# Redesigning a nanobody against an Ig-like virion protein

The target, an Ig-like virion protein or one domain of it: MLRSSQRSLAVSLMTKHQKLQNPEESPSSVEVDKATITLKVGETSTITASVLPVGASQEVTFTSSNPPKAKANASGVVEGVAEGTANITVASKGSPSINKVVQVTVEAAD

The starting binder, a 117-residue nanobody: QVQLQESGGGLVQPGGSLRLSCAASGSTSPIVNMGWYRQAPGKQRELVAAITIFGRTEYADSVKGRFTISRDNAKNTVYLQMNSLKPEDTAVYYCTAPLAFSNIGYWGQGTQVTVSS

Numbering runs sequentially along each chain, without an antibody scheme. The nanobody's CDR1 and CDR2 meet target strands at Ser50 and Glu31, its framework and CDR3 flank the target's Val54 loop, and CDR3 continues past target Gln58 to Phe62. All structures and effects on binding here are a prediction model's plausible guesses, and none is measured.

Each trial makes replacements in the template, the best design so far. Replaced residues are always the binder's.

Trial 1. Gly105→Leu changes a CDR3 residue that only grazes target residues Lys19 to Asn22. By the model, the variant is more likely to bind, and it becomes the template. Leu105 forms a backbone hydrogen bond with target Gln21 and rests against Pro23 and Gly55. A side chain here probably fills empty space and steadies the binder's backbone.

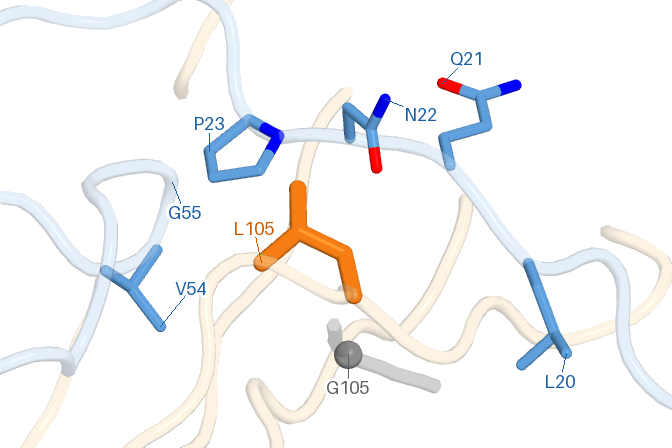
Gly105→Leu near target Gln21, Pro23 and Gly55, with the old side chain gray, the new one orange and the target blue. The close-ups each come from a single predicted structure, whose polar contacts are dashed; the text follows the consensus of the predictions, so the two can differ.

Trial 2. Glu58→Met removes a CDR2 charge lying against target Leu52. The predicted chance of binding hardly moves, and the template stays. The methionine touches target Pro53 instead, apparently trading one modest contact for another.

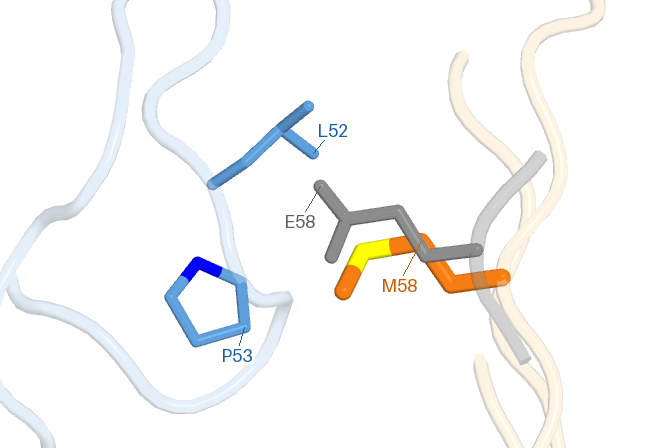
Glu58→Met with target Leu52 and Pro53.

Trial 3. Arg56→Lys alters a CDR2 residue resting on target Glu31 and Leu52. The model finds binding about as likely, so arginine stays. Lysine keeps both contacts and forms a salt bridge with Glu31, perhaps too exposed to water to add much.

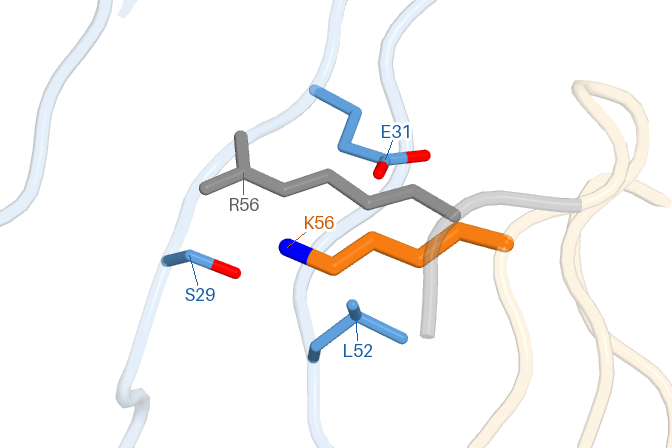
Arg56→Lys with target Ser29, Glu31 and Leu52.

Trial 4. Phe101→Leu replaces a CDR3 ring that contacts target Val60, Phe62 and Ser75, while its backbone bonds to that of Gln58. Binding becomes more likely in the model, and this is the new template. Leucine keeps the bond and the contacts with target Phe62 and Ser75, but leaves Val60. It may fit this patch more comfortably than a rigid ring.

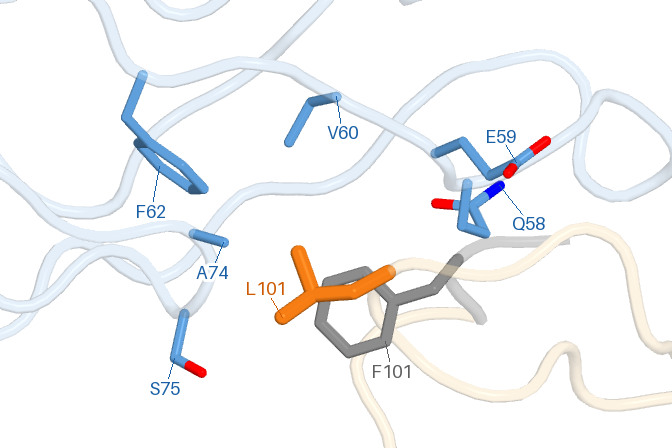
Phe101→Leu among target Gln58, Val60, Phe62 and Ser75.

Trial 5. Phe54→Ile + Arg56→Gln + Leu101→Arg alters two regions. In CDR2, Phe54 covers target Glu31, Val32, Asp33 and Thr48, and Arg56 pairs with Glu31 and touches Leu52; Leu101 sits on target Phe62 and Ser75. The model rates the combination less likely to bind, and it is dropped. Ile54 makes little contact, Gln56 loses the salt bridge, and Arg101 keeps leucine's partners but brings a charge beside an aromatic ring. Any of these could contribute.

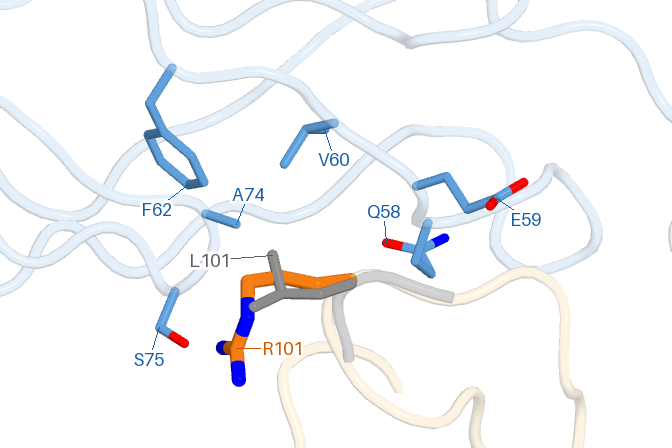
Leu101→Arg near target Gln58, Phe62 and Ser75.

Trial 6. Pro98→Arg changes a CDR3 residue tucked against target Val54 and Gln58. Predicted binding is essentially unchanged, and so is the template. Arginine hydrogen-bonds to the target backbone at Val54, Gly55 and Ala56, but binder Tyr37 and Ser102 each lose a hydrogen bond, which may cancel the benefit.

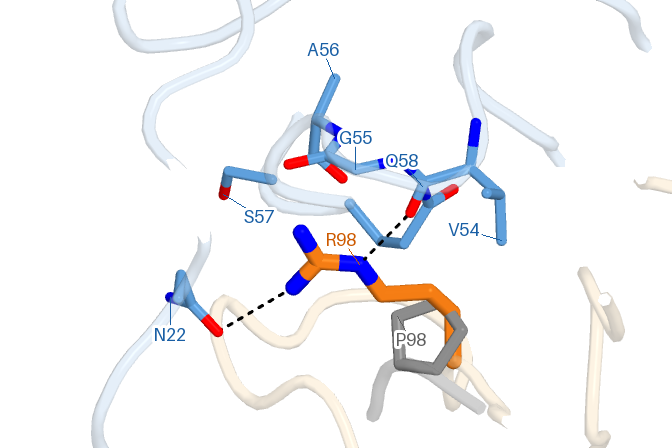
Pro98→Arg beside the target loop from Val54 to Gln58.

Trial 7. Pro98→Ala + Asn103→Ser + Ile104→Arg reworks CDR3, where Pro98 touches target Val54 and Gln58, Asn103 touches target Glu59, and Ile104 has no steady partner. The result is more likely to bind, by the model, and all three carry forward. Ala98 keeps only the Gln58 contact, Ser103 still meets Glu59, and Arg104 remains free. Binder Val32 now reaches target Gln58. The loop may settle more easily, though this trial cannot divide the credit.

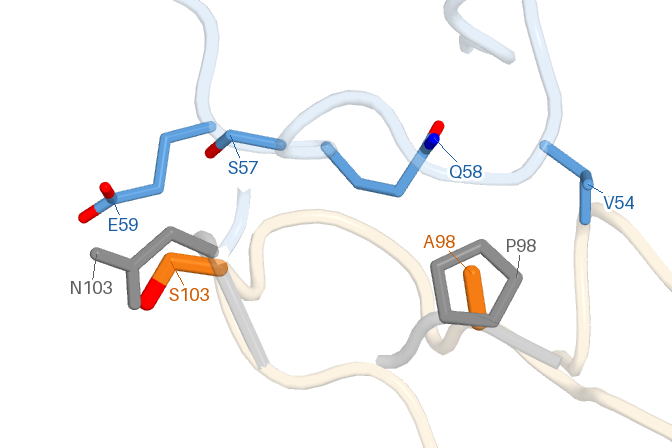
Asn103→Ser and Pro98→Ala with target Val54, Gln58 and Glu59.

Trial 8. Thr52→Asn changes a CDR2 residue that hydrogen-bonds to target Glu31 and touches Ser50 and Leu52. The model sees no real difference, and threonine is kept. Asparagine adds a hydrogen bond to target Ser50 but leaves Leu52, seemingly an even exchange.

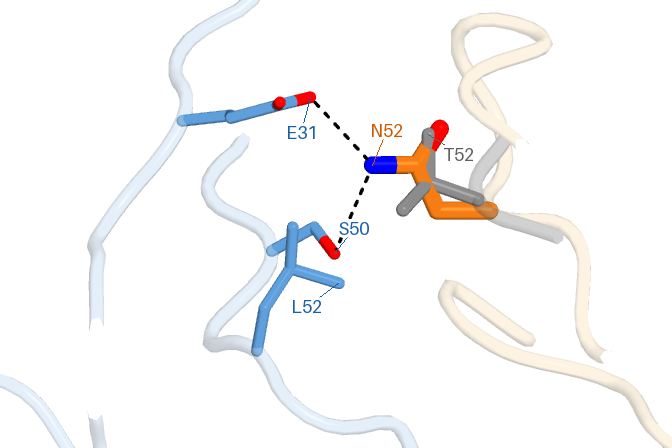
Thr52→Asn with target Glu31, Ser50 and Leu52.

Trial 9. Leu99→Val shortens a CDR3 side chain that just brushes target Gln58. Binding is predicted to be equally likely, leaving the template in place. Valine is just as detached, so the position probably contributes little.

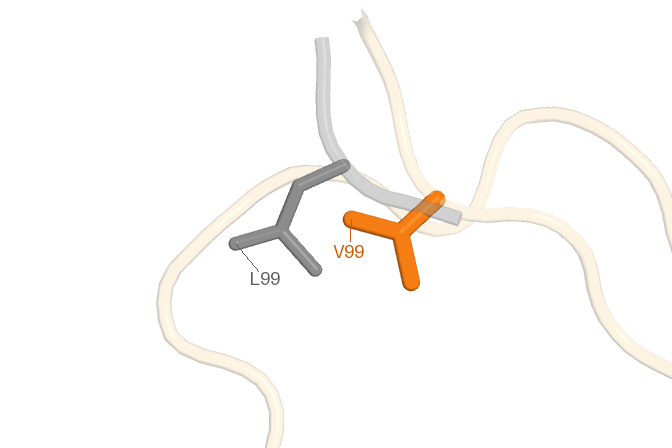
Leu99→Val, with no target residue near enough to draw.

Trial 10. Val32→Tyr enlarges a CDR1 residue seated against target Ser50 and Gln58. By the model, this design is far less likely to bind, and it is discarded. The tyrosine lies on target Thr48 and Ala49 instead, and the whole binder shifts. The ring is probably too large for valine's place.

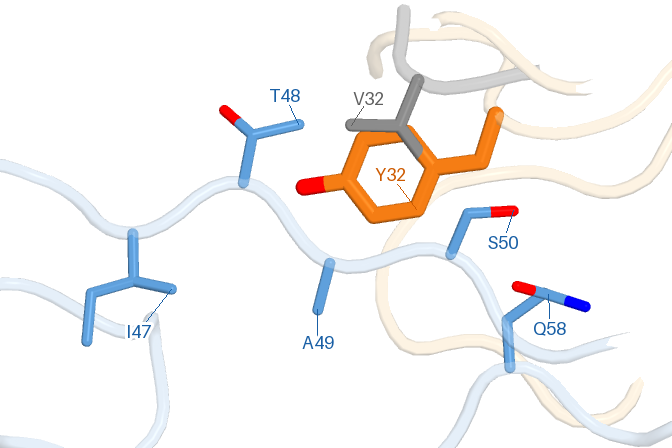
Val32→Tyr with target Thr48, Ala49, Ser50 and Gln58.

Trial 11. Asn33→Leu + Thr52→Asn + Leu99→Val combines two earlier replacements with one in CDR1. Asn33 hydrogen-bonds to target Ser50 and the Val51 backbone and touches Val54; Thr52 bonds to target Glu31, and Leu99 is peripheral. The modelled prospects stay level, and the template holds. Leu33 loses both hydrogen bonds but keeps the Val54 contact, which binder Leu47 joins. Nonpolar contact and the new bond from Asn52 to target Ser50 may compensate.

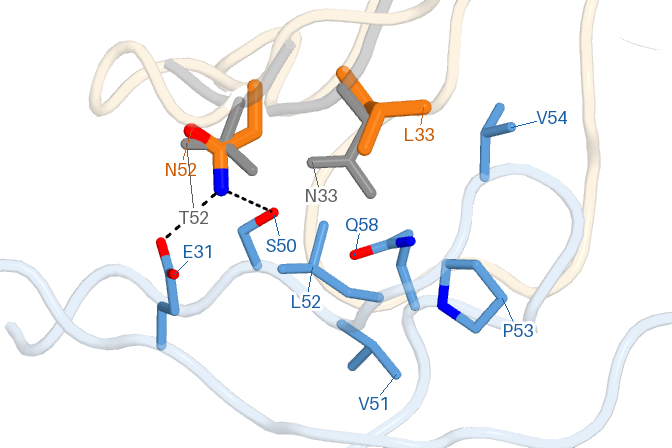
Asn33→Leu and Thr52→Asn with target Glu31, Ser50, Val51 and Val54.

Trial 12. Leu99→Pro puts a backbone constraint at the position skimming target Gln58. This leaves binding about as likely in the model, and it is not adopted. Proline also makes almost no contact, and the loop appears to tolerate it.

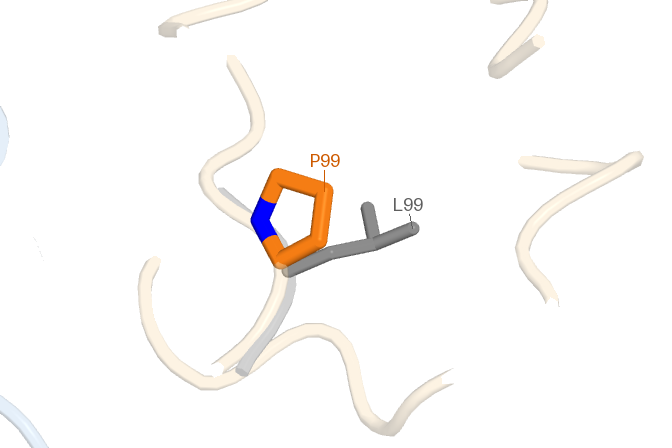
Leu99→Pro, with no target residue within drawing range.

Trial 13. Asn33→Ser + Leu101→Val + Leu105→Ile changes the hydrogen-bond partner of target Ser50 and Val51, the leucine on target Phe62 and Ser75, and a leucine now only loosely near target Gln21, Val54 and Gly55. Binding becomes much less likely by the model, so the template stays. The binder shifts: Ser33 makes neither bond, Val101 swaps target Ser75 for Val60, and Ile105 touches target Gly55. Shortening two anchoring side chains together may be the cause.

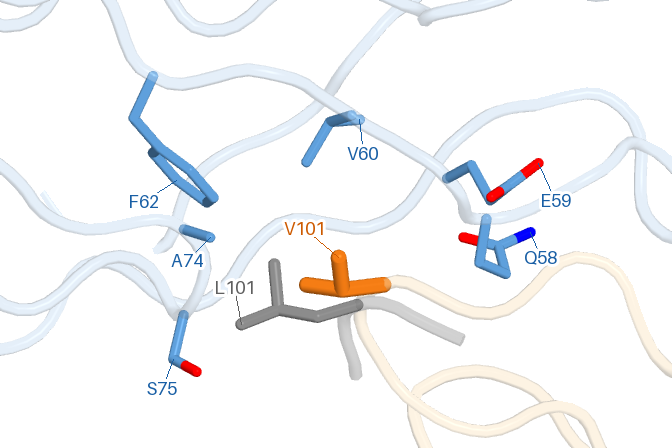
Leu101→Val with target Val60, Phe62 and Ser75.

Trial 14. Met34→Leu + Leu99→Ile + Leu101→Met exchanges three nonpolar residues. Met34 in CDR1 and Leu99 scarcely reach target Val54 and Gln58, respectively, while Leu101 rests on target Phe62 and Ser75. The model makes this variant less likely to bind, and it is set aside. The contacts are essentially the same and do not explain the decline.

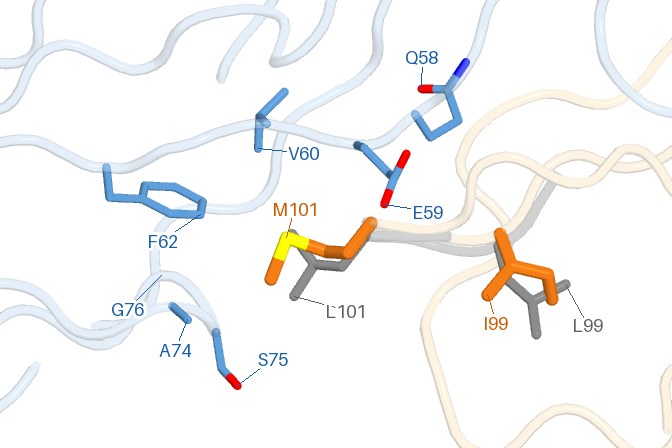
Leu101→Met and Leu99→Ile near target Gln58, Phe62 and Ser75.

Trial 15. Ala98→Tyr places a ring where a small side chain touches target Gln58. The predicted likelihood of binding falls, and alanine stays. Tyrosine spreads over target Gly55 to Gln58 and bonds to the Gly55 backbone, but binder Tyr37 loses its hold on target Glu25 and Val54. The ring seems to gain contacts at a neighbor's expense.

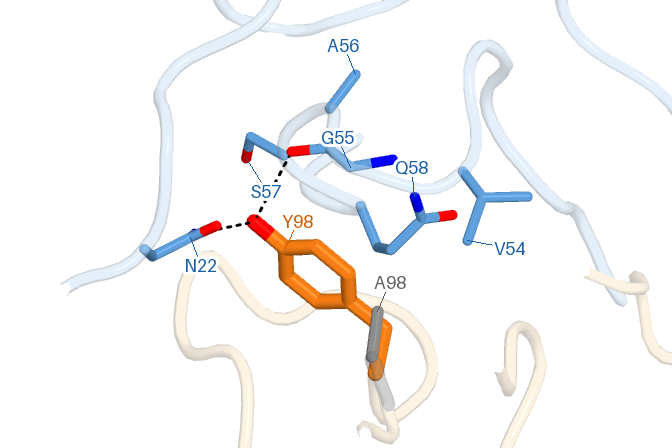
Ala98→Tyr along the target loop from Val54 to Gln58.

Trial 16. Arg56→Ile + Leu99→Asn + Leu101→Gln changes the arginine on target Glu31 and Leu52, the leucine skirting target Gln58, and the leucine on target Phe62 and Ser75. The model judges binding no more or less likely, and the template is retained. Ile56 keeps both partners and Asn99 stays peripheral. Gln101 hydrogen-bonds to the backbone of target Val60 and Ala74, which may make up for its lost nonpolar contact.

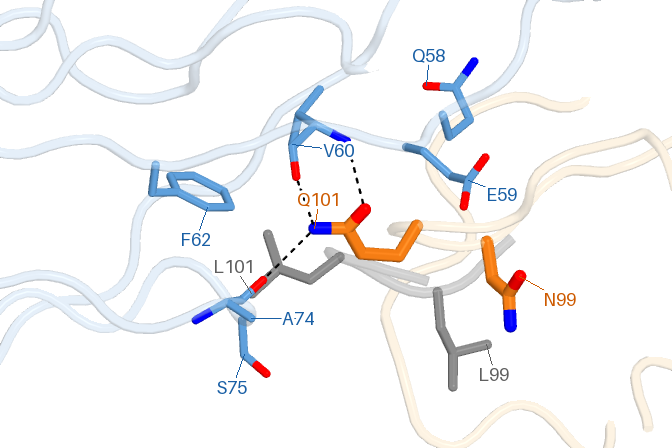
Leu101→Gln and Leu99→Asn near target Val60, Phe62 and Ala74.

Trial 17. Leu101→Asn puts an amide of similar size in place of the leucine on target Phe62 and Ser75. The design is less likely to bind, by the model, and is not kept. Only the backbone bond to target Gln58 survives here. Asparagine is probably too polar to pack like leucine and too short to bond like glutamine.

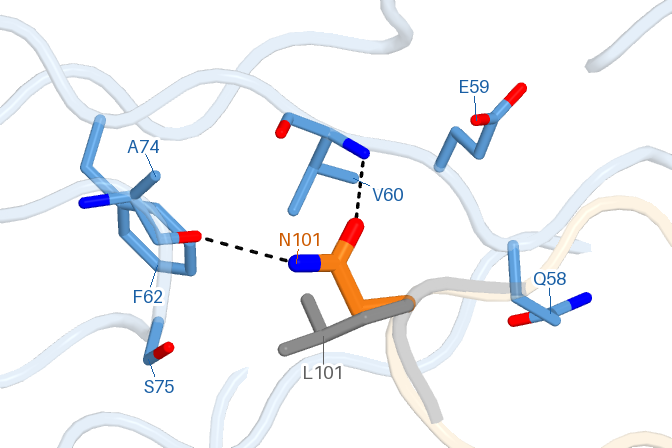
Leu101→Asn with target Gln58, Phe62, Ala74 and Ser75.

Trial 18. Met34→Val + Leu101→Ala + Ser103→Gln alters residues that respectively graze target Val54, rest on Phe62 and Ser75, and touch Glu59. The modelled chance of binding drops sharply, and the template stands. The binder shifts, and both Ala101 and Ser102 lose their backbone bonds to target Gln58, although Gln103 bonds to the backbone of target Val60. Losing the leucine anchor is a plausible cause, but it is not isolated.

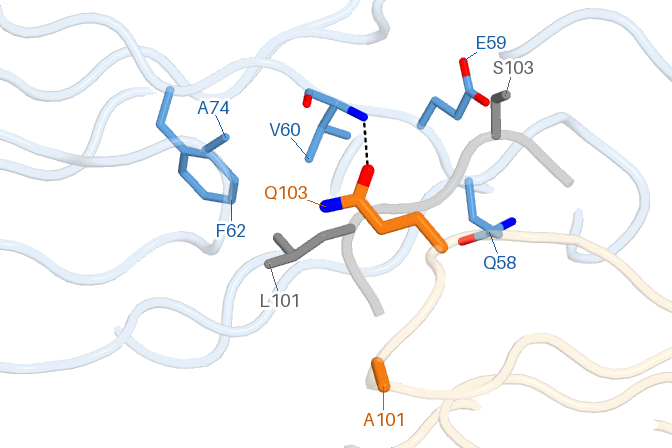
Ser103→Gln and Leu101→Ala near target Gln58, Glu59, Val60 and Phe62, with the old binder laid onto the new pose.

Trial 19. Ala98→Pro restores the original residue where alanine touches target Gln58. By the model, binding is far less likely, so alanine remains. Proline regains target Val54, and the contacts do not explain so large a fall. Alanine clearly matters to the prediction alongside binder Ser103 and Arg104, perhaps because proline restricts the loop's shape.

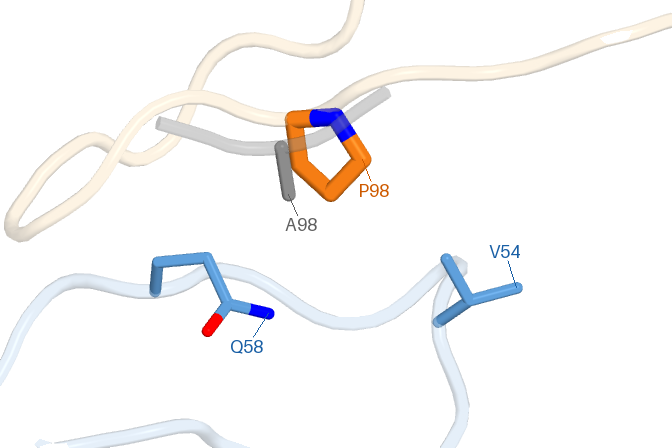
Ala98→Pro with target Val54 and Gln58, with the old binder laid onto the new pose.

The best design is that of trial 7, carrying Pro98→Ala + Phe101→Leu + Asn103→Ser + Ile104→Arg + Gly105→Leu. The model is confident in its interface and finds it far more likely to bind than the starting nanobody.

Its sequence is: QVQLQESGGGLVQPGGSLRLSCAASGSTSPIVNMGWYRQAPGKQRELVAAITIFGRTEYADSVKGRFTISRDNAKNTVYLQMNSLKPEDTAVYYCTAALALSSRLYWGQGTQVTVSS

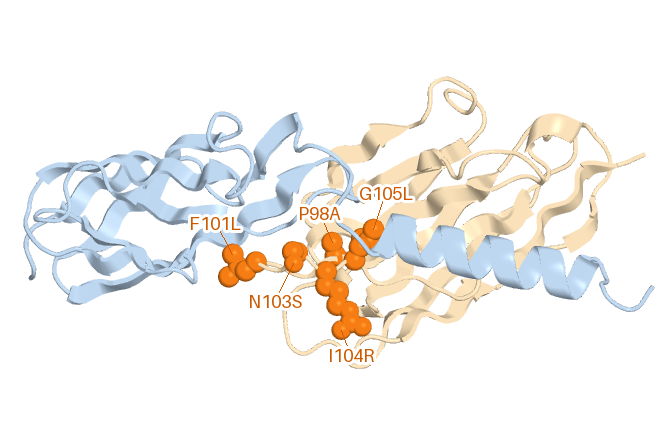
The final complex, with the target pale blue, the binder pale orange and side chains that differ from the start as orange spheres.

The predictions favor a CDR3 whose backbone at 101 and 102 pairs with target Gln58, with leucine at 101 against target Phe62 and Ser75. Glutamine there is tolerated in one combination, while every design with asparagine, valine or alanine there fares worse. They also favor alanine at binder 98 and leucine over glycine at 105, although that leucine has no steady contact in the final complex. Binder positions 56, 58 and 99 tolerate varied side chains.

On the target's strands, the predictions favor keeping a compact valine at binder 32, a hydrogen-bonding residue at 52 facing target Glu31, and the broad cover of binder Phe54, though that ring is never tested alone. Binder Asn33 bonds to target Ser50 and joins binder Tyr37 and Ala50 around target Val54; leucine at 33 is tolerated in combination. The choices to avoid are tyrosine at binder 32 or 98, proline at 98 in the final loop, and a side chain at 101 that neither packs nor forms hydrogen bonds.